Engineer: How does a nanobody grip a largely helical surface where charged side chains, which are costly to strip of water, lie among hydrophobic ones? The target is a Phage-Barnase-EndoU-ColicinE5/D-RelE like nuclease 3 domain-containing protein.

Target sequence: MKYNVKISQKIKEIVGLETSATDILIHEENLEKHMLKSRHQNMIKYIPDITDILNAPDYIGQNKNVKTESFEVIKVLADNVLVAVKLDKKNNYFFVASVYDVTNSKLNHMKRNGRIKPFDKTMDK

Starting nanobody: QLQLVESGGGLVQAGGSMRLSCAASRNISYGSVGWHRQAPGKQRELVAKIDFRGTDYADSVKGRFTISRDNTKNTVYLQMNSLKVEDTAVYYCAAYRYLDNRYYWGQGTQVTVSS

Predicted starting complex, target first:
């Protein structure tokens, strides 16, 4: 299944995205294949939840090691679910590149070093 | 949050076939979705389940029933072949949402197998 989620202007401003792209592509079969290759198969169960996670995450940030424009969101559930989003420069849209879990220790480190910050859903209203 | 609507139940002769459908109001791709049934005077039992790892069936229906999913329609199917009178029950669709940590249930559809 293949569908889009609109990216909010607030997310673009918070993480400093410069692109005009407004869509995040979710291609579930490609994402599943990537997650299997990256040994994230235990997180495949969260694929149907990605739209809701993108619309209402607990944290938002960026991975400095990603060379294209990108951002990440984290939803704290039974797992700490990270959704990684990257720009496809050639086609000018974002796509969900991966979904993986973050340990509580790693989550706390990311908060302390400023890689992620709380996302307040009410800020978009 | 997640609504499930069963259809396709009714009356069928023993040895016949029937296909049940469960339409979901939200994405259920790769999620845990299944069919349960409750016969009169019995406890509700799992019939068939599908998730990202595969399918599982109750012993009483193996080889006769097939669960499948169409992710483009958010729909799960139960194909029931070689029906027996003991398959008579109310059939329920159920889905587990990891985001909510809870089960969602349909209202059920009656399947009646006459001899």
């Amino acid at each position: 299944m293949k569908y889009n989620v609109k990216i909010s202007q607030k997310i673009k401003e918070i993480v400093g995205l410069e692109t005009s792209a407004t869509d995040i592509l979710i291609h579930e079969e490609n994402l599943e294949k990537h997650m299997l290759k990256s040994r994230h198969q235990n997180m495949i169960k969260y694929i149907p939840d990605i739209t809701d996670i993108l619309n209402a995450p607990d944290y938002i940030g960026q991975n400095k090691n990603v060379k294209t424009e990108s951002f990440e969101v984290i939803k704290v559930l039974a797992d700490n679910v990270l959704v990684a989003v990257k720009l496809d420069k050639k086609n000018n849209y974002f796509f969900v590149a991966s979904v993986y879990d973050v340990t509580n220790s790693k989550l706390n480190h990311m908060k302390r070093n400023g890689r992620i910050k709380p996302f307040d859903k009410t800020m978009d209203k | 949050q997640l609504q499930l609507v069963e259809s396709g139940g009714g009356l069928v002769q023993a040895g016949g076939s029937m296909r049940l459908s469960c339409a979901a109001s939200r994405n259920i791709s790769y999620g845990s979705v299944g069919w349960h049934r409750q016969a009169p005077g019995k406890q509700r039992e799992l019939v068939a389940k599908i998730d990202f790892r595969g399918t599982d069936y109750a012993d009483s229906v193996k080889g006769r029933f097939t669960i499948s999913r169409d992710n483009t329609k958010n729909t799960v199917y139960l194909q029931m072949n070689s029906l027996k009178v003991e398959d008579t029950a109310v059939y329920y669709c159920a889905a587990y949402r990891y985001l909510d940590n809870r089960y969602y249930w349909g209202q059920g559809t009656q399947v009646t197998v006459s001899s």

Analyst: Every structure and outcome here is a computed prediction, with no experiment behind it. Numbering runs sequentially along each chain, not by an antibody scheme. Each mutant is made from, and compared with, the best design so far, called the template.

Engineer: Is the Y30R/L99F mutant worth pursuing?

Analyst: Yes, it is predicted to bind better and becomes the template. In CDR1, R30 trades tyrosine's hydrogen bond to target E32 for salt bridges with E28 and E32, still lying against I44 and I47. In CDR3, F99 keeps leucine's backbone hydrogen bond to target D49 and its contacts with D49, D52 and L77, and also reaches I53 and K75. Either edit could supply the gain.

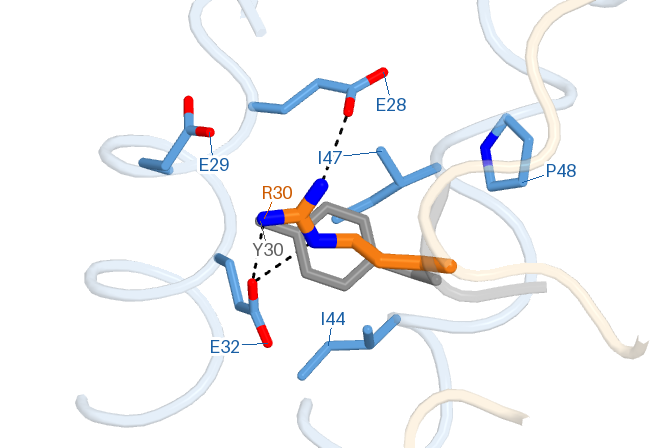
Y30R near target E28, E32, I44 and I47, with the old side chain gray, the new one orange and target residues blue. Only one of the repeated predictions is pictured each time, with dashes for its possible hydrogen bonds; some don't hold up in repeat predictions, and the text doesn't count them.

Engineer: True or false: R30K/F99G changes binding very little.

Analyst: False; predicted binding deteriorates sharply, and no reliable pose emerges. Lysine keeps the charge but may not span target E28 and E32 as arginine does, while glycine removes the ring that meets I53 and K75.

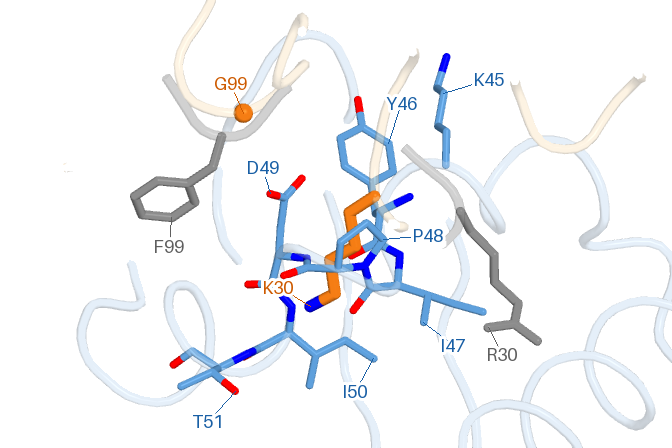
R30K/F99G overlaid on the template's pose, near target I47, P48 and D49.

Engineer: Does S29G/F99L improve or worsen binding?

Analyst: It worsens it greatly in the prediction, leaving the binder's placement uncertain. Glycine lacks the hydroxyl of CDR1's S29, a residue that hydrogen-bonds to target E28, and leucine offers less surface than F99. Both losses may matter.

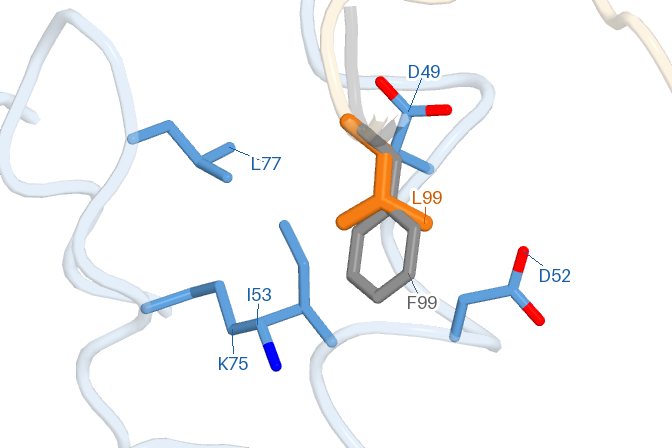
F99L beside target D49, D52, I53, K75 and L77.

Engineer: My colleague wonders whether R26L/Y98T binds more poorly or more strongly than the template. Your opinion?

Analyst: Far more poorly, by prediction, with no dependable pose. In the template, CDR1's R26 forms a salt bridge with target D52, and CDR3's Y98 rests against target K45 and Y46. Leucine cannot pair charges, and threonine probably covers less of that helix.

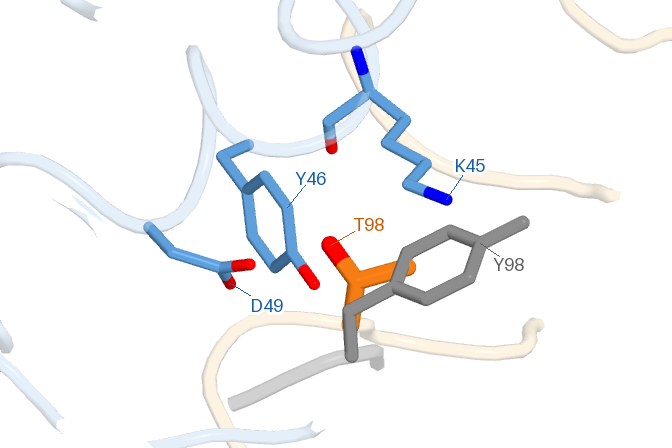
Y98T superimposed on the template's pose, with target K45, Y46 and D49.

Engineer: Good or bad for binding: R30H?

Analyst: Very bad, as modelled, and its new contacts are unclear. Histidine is shorter than arginine and mostly neutral, so it probably forfeits the salt bridges to target E28 and E32.

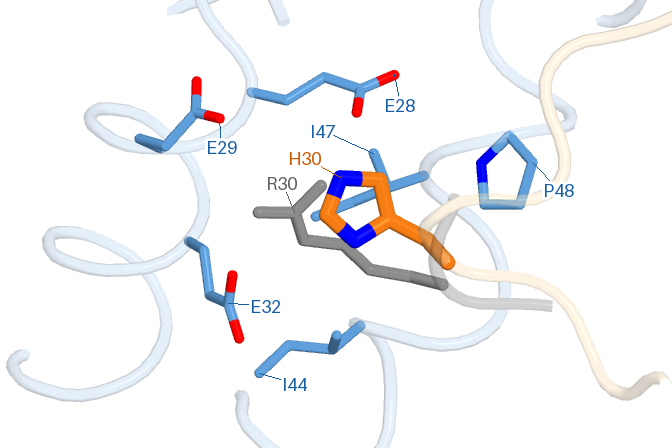
R30H placed on the template's pose, near target E28, E32, I44 and I47.

Engineer: Is F99R worth pursuing?

Analyst: No, it is expected to bind far worse, and it has no trustworthy placement. A positive charge might seem suited to target D49 and D52, but F99 lies against them and against I53, suggesting that this spot favors hydrophobic packing.

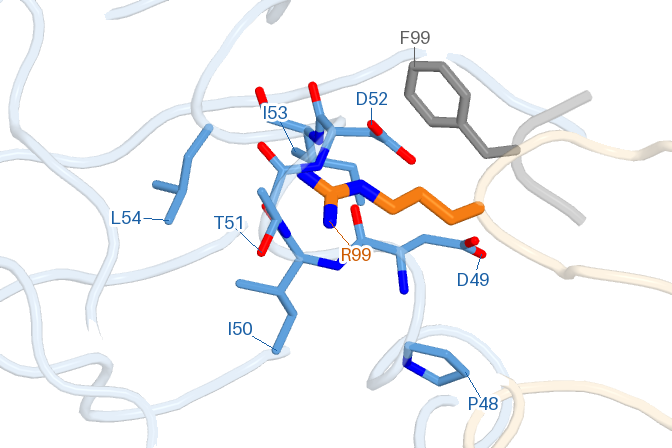
F99R overlaid on the template's pose, beside target D49, D52 and I53.

Engineer: True or false: F52Y makes little difference to binding.

Analyst: False; predicted binding improves, and this becomes the template. Either ring at this CDR2 position rests on target I44 and K45, so the contacts don't explain the gain. The added hydroxyl may simply suit partly polar surroundings.

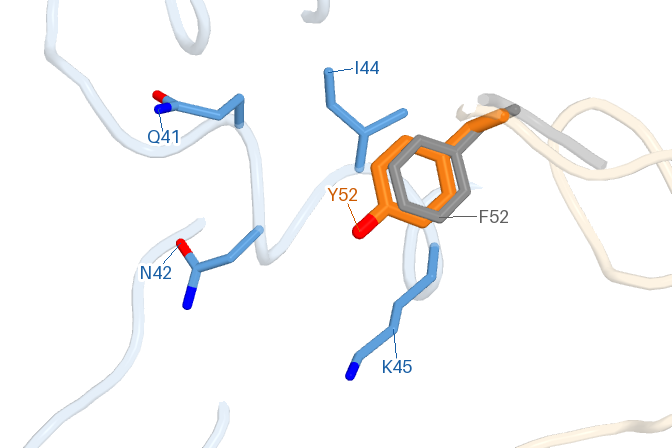
F52Y with target Q41, N42, I44 and K45.

Engineer: Can you tell me whether F99L alone improves or worsens binding?

Analyst: It worsens computed binding greatly, with no convincing pose. In this template F99 touches target D49, D52, I53 and K75. Leucine is hydrophobic too, so the ring's size and flat shape seem to matter.

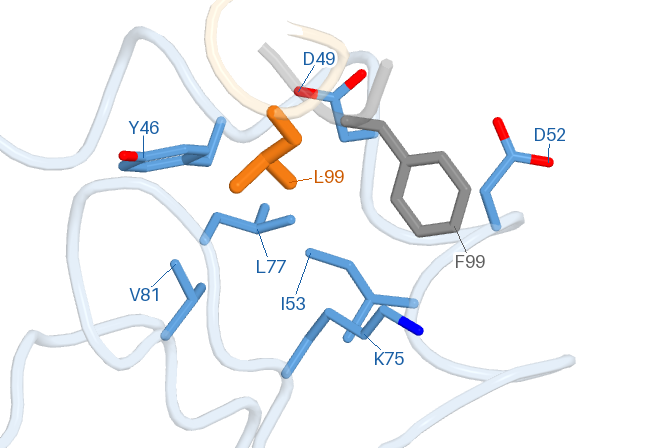
F99L set on the template's pose, near target D49, D52, I53 and K75.

Engineer: My colleague asks whether R30G/F99Y binds more weakly or more tightly. What do you think?

Analyst: Much more weakly, the prediction says, and the pose is unresolved. Glycine gives up R30's salt bridges and its contacts with target I44 and I47, while tyrosine adds a hydroxyl to the ring near target I53. Tyrosine's own effect cannot be separated out.

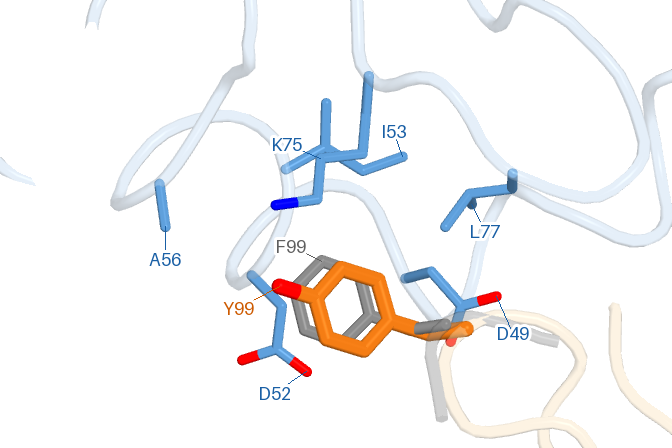
F99Y among target D49, D52, I53, A56, K75 and L77.

Engineer: Is R30Y/Y98V good or bad for binding?

Analyst: Bad, by a large predicted margin. Y30 replaces the salt bridges with a hydrogen bond to target E32 and keeps contact with I44 and I47. V98 still meets target K45 and Y46, though a small branched side chain probably covers them less well than a ring.

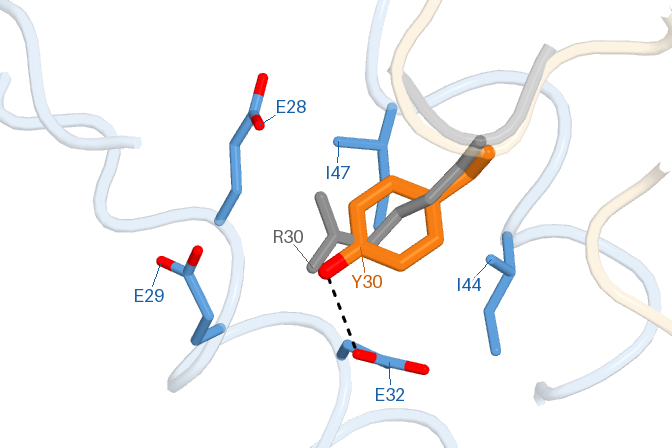
R30Y beside target E28, E32, I44 and I47.

Engineer: Is the Y98V/F99L mutant worth taking further?

Analyst: No, modelled binding is far worse, and the binder cannot be placed reliably. CDR3 loses the ring against target K45 and Y46 and the ring against I53 and K75. F99L is already costly alone, so this says little about valine.

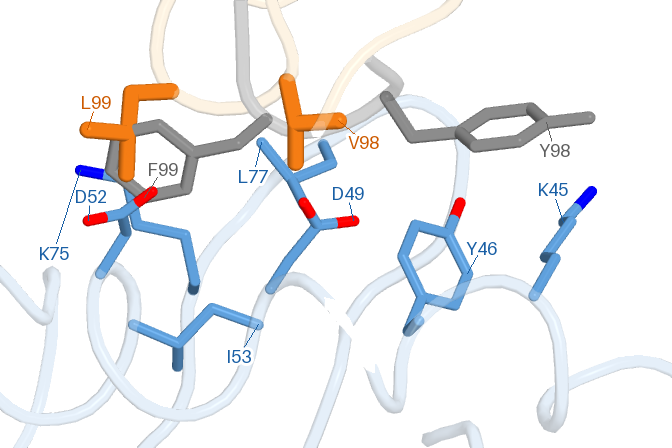
Y98V/F99L with target K45, Y46, D49, I53 and K75.

Engineer: True or false: S29G/R30Y leaves binding about the same.

Analyst: False; predicted binding deteriorates. G29 loses serine's hydrogen bond to target E28 and only grazes P48. Y30 lies against target E28, E32, I44, I47 and P48 and hydrogen-bonds to E32, but lacks the salt bridges. Reduced polar bonding to E28 may explain the decline.

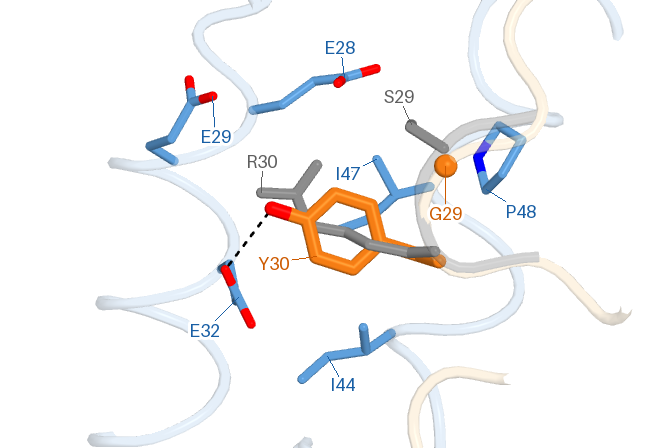
S29G/R30Y near target E28, E32, I44, I47 and P48.

Engineer: Does R30Y/G31T improve or worsen binding?

Analyst: It improves predicted binding, and both edits enter the template. Y30 again exchanges the salt bridges for broad packing and a hydrogen bond to target E32. Next to it in CDR1, T31 sits against target P48, which glycine hardly reaches. Binder N27 loses its own contact with P48 and its hydrogen bond to target Y3. Threonine's packing may offset those losses, but no mutant isolates it.

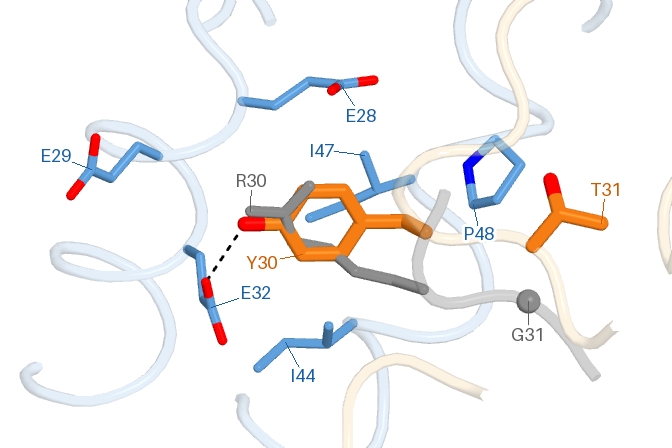
R30Y/G31T near target E28, E32, I44, I47 and P48.

Engineer: My colleague wants your opinion on R97W: poorer or stronger binding than the template?

Analyst: Far poorer, as computed, without a credible pose. R97 in CDR3 forms salt bridges with target D49 and D52. Tryptophan is bulky and neutral, and probably leaves those carboxylates poorly compensated.

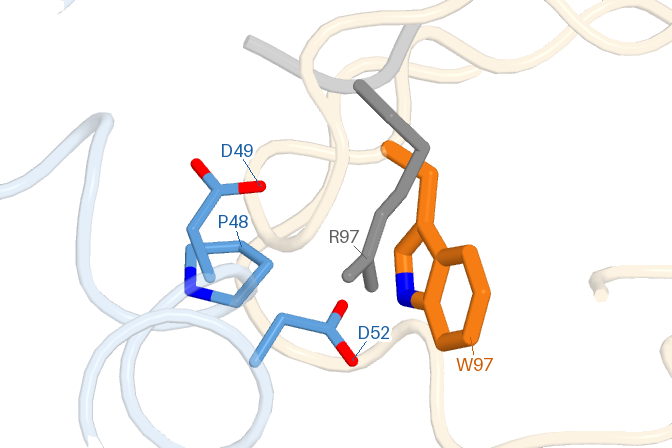
R97W superimposed on the template's pose, with target P48, D49 and D52.

Engineer: Good or bad for binding: R97I?

Analyst: Very bad in the prediction, again with uncertain placement. Isoleucine cannot form arginine's salt bridges to target D49 and D52 either. Since a smaller hydrophobic residue also fares badly, lost charge pairing is a likelier cause than bulk alone.

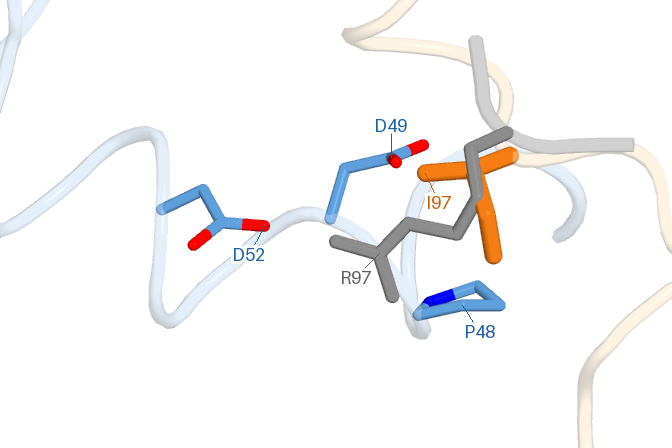
R97I overlaid on the template's pose, with target P48, D49 and D52.

Engineer: Is S29Q/R97Q worth pursuing?

Analyst: No, it is predicted to bind far worse. Q29 loses the hydrogen bond to target E28 and merely brushes E29, while Q97 loses the salt bridges and scarcely meets D49. Binder R26 also loses its bridge to target D52, and binder N27 its hydrogen bond to E28. A new backbone hydrogen bond from binder Y98 to D49 apparently cannot compensate.

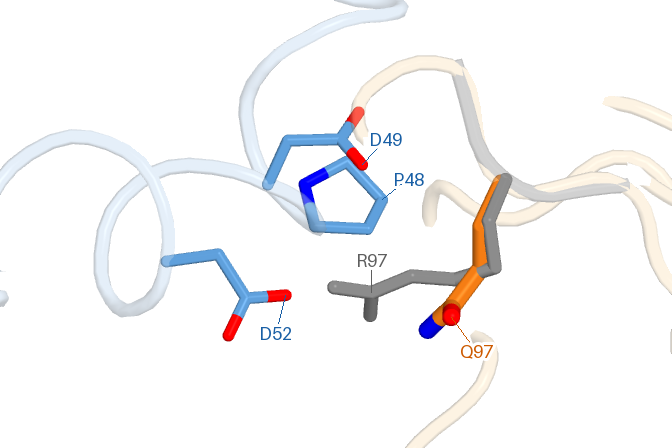
R97Q beside target P48, D49 and D52.

Engineer: True or false: S29T/Y30H hardly changes binding.

Analyst: False; modelled binding falls steeply, and no pose is dependable. Threonine keeps a hydroxyl, but its methyl group might disturb the bond to target E28. Histidine may not match tyrosine's reach across target E32, I44, I47 and P48, which fits its earlier showing at this position.

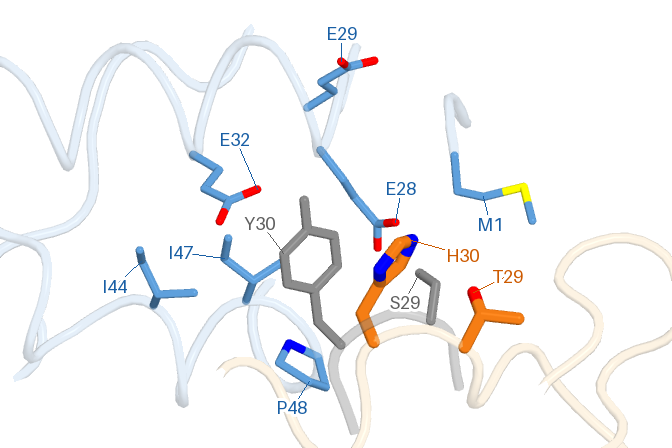
S29T/Y30H placed on the template's pose, near target E28, E32, I44, I47 and P48.

Engineer: On the present template, does S29G/F99L improve or worsen binding?

Analyst: It greatly worsens predicted binding. G29 gives up the bond to target E28 for a faint touch on P48. L99 keeps the backbone hydrogen bond to target D49 and meets L77, but loses I53 and K75, which may be why leucine falls short. Binder N27 also shifts its packing from target M1 to P48.

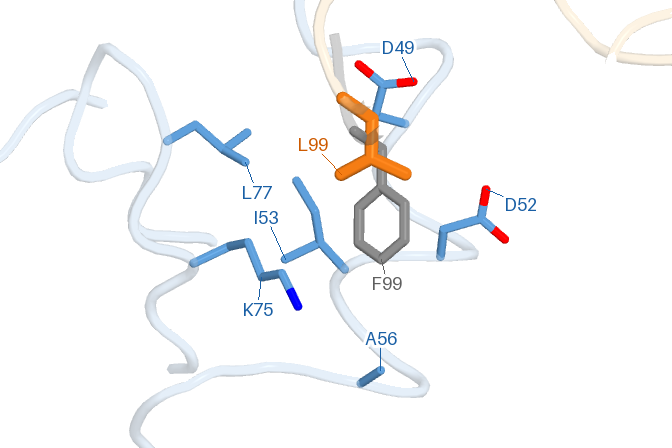
F99L among target D49, D52, I53, A56, K75 and L77.

Engineer: Which design ranks best overall?

Analyst: The one carrying G31T/F52Y/L99F, with position 30 back at its starting tyrosine. It is predicted to bind far better than the start, with moderate confidence in its interface.

Its sequence: QLQLVESGGGLVQAGGSMRLSCAASRNISYTSVGWHRQAPGKQRELVAKIDYRGTDYADSVKGRFTISRDNTKNTVYLQMNSLKVEDTAVYYCAAYRYFDNRYYWGQGTQVTVSS

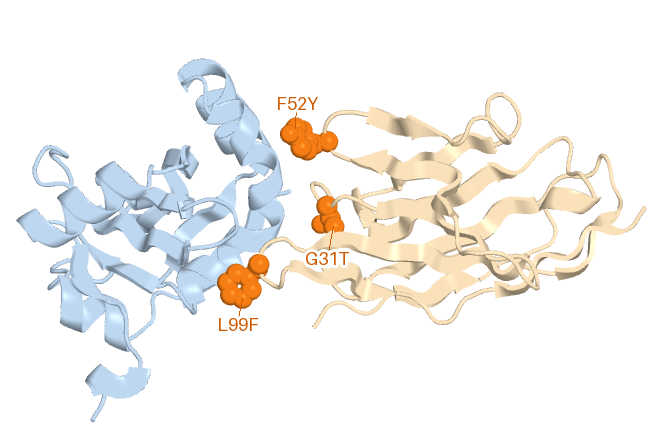
The whole final complex, with the target pale blue, the binder pale orange and the G31T/F52Y/L99F side chains as orange spheres.

Engineer: So what does this target want from a binder?

Analyst: The predictions favor arginine at binder position 97, paired with target D49 and D52, and phenylalanine at 99, reaching I53 and K75. They prefer tyrosine to phenylalanine at binder position 52, against target I44 and K45. Position 30 suits a long side chain that both covers target I44 and I47 and bonds to E32: arginine, or tyrosine alongside T31.

They also favor keeping binder R26 for its salt bridge, S29 for its hydrogen bond and Y98 for its ring, although that evidence comes from combined edits. They disfavor neutral replacements for R97, histidine at 30, and leucine or arginine at 99, where an acidic neighborhood is not reason enough to add a positive charge.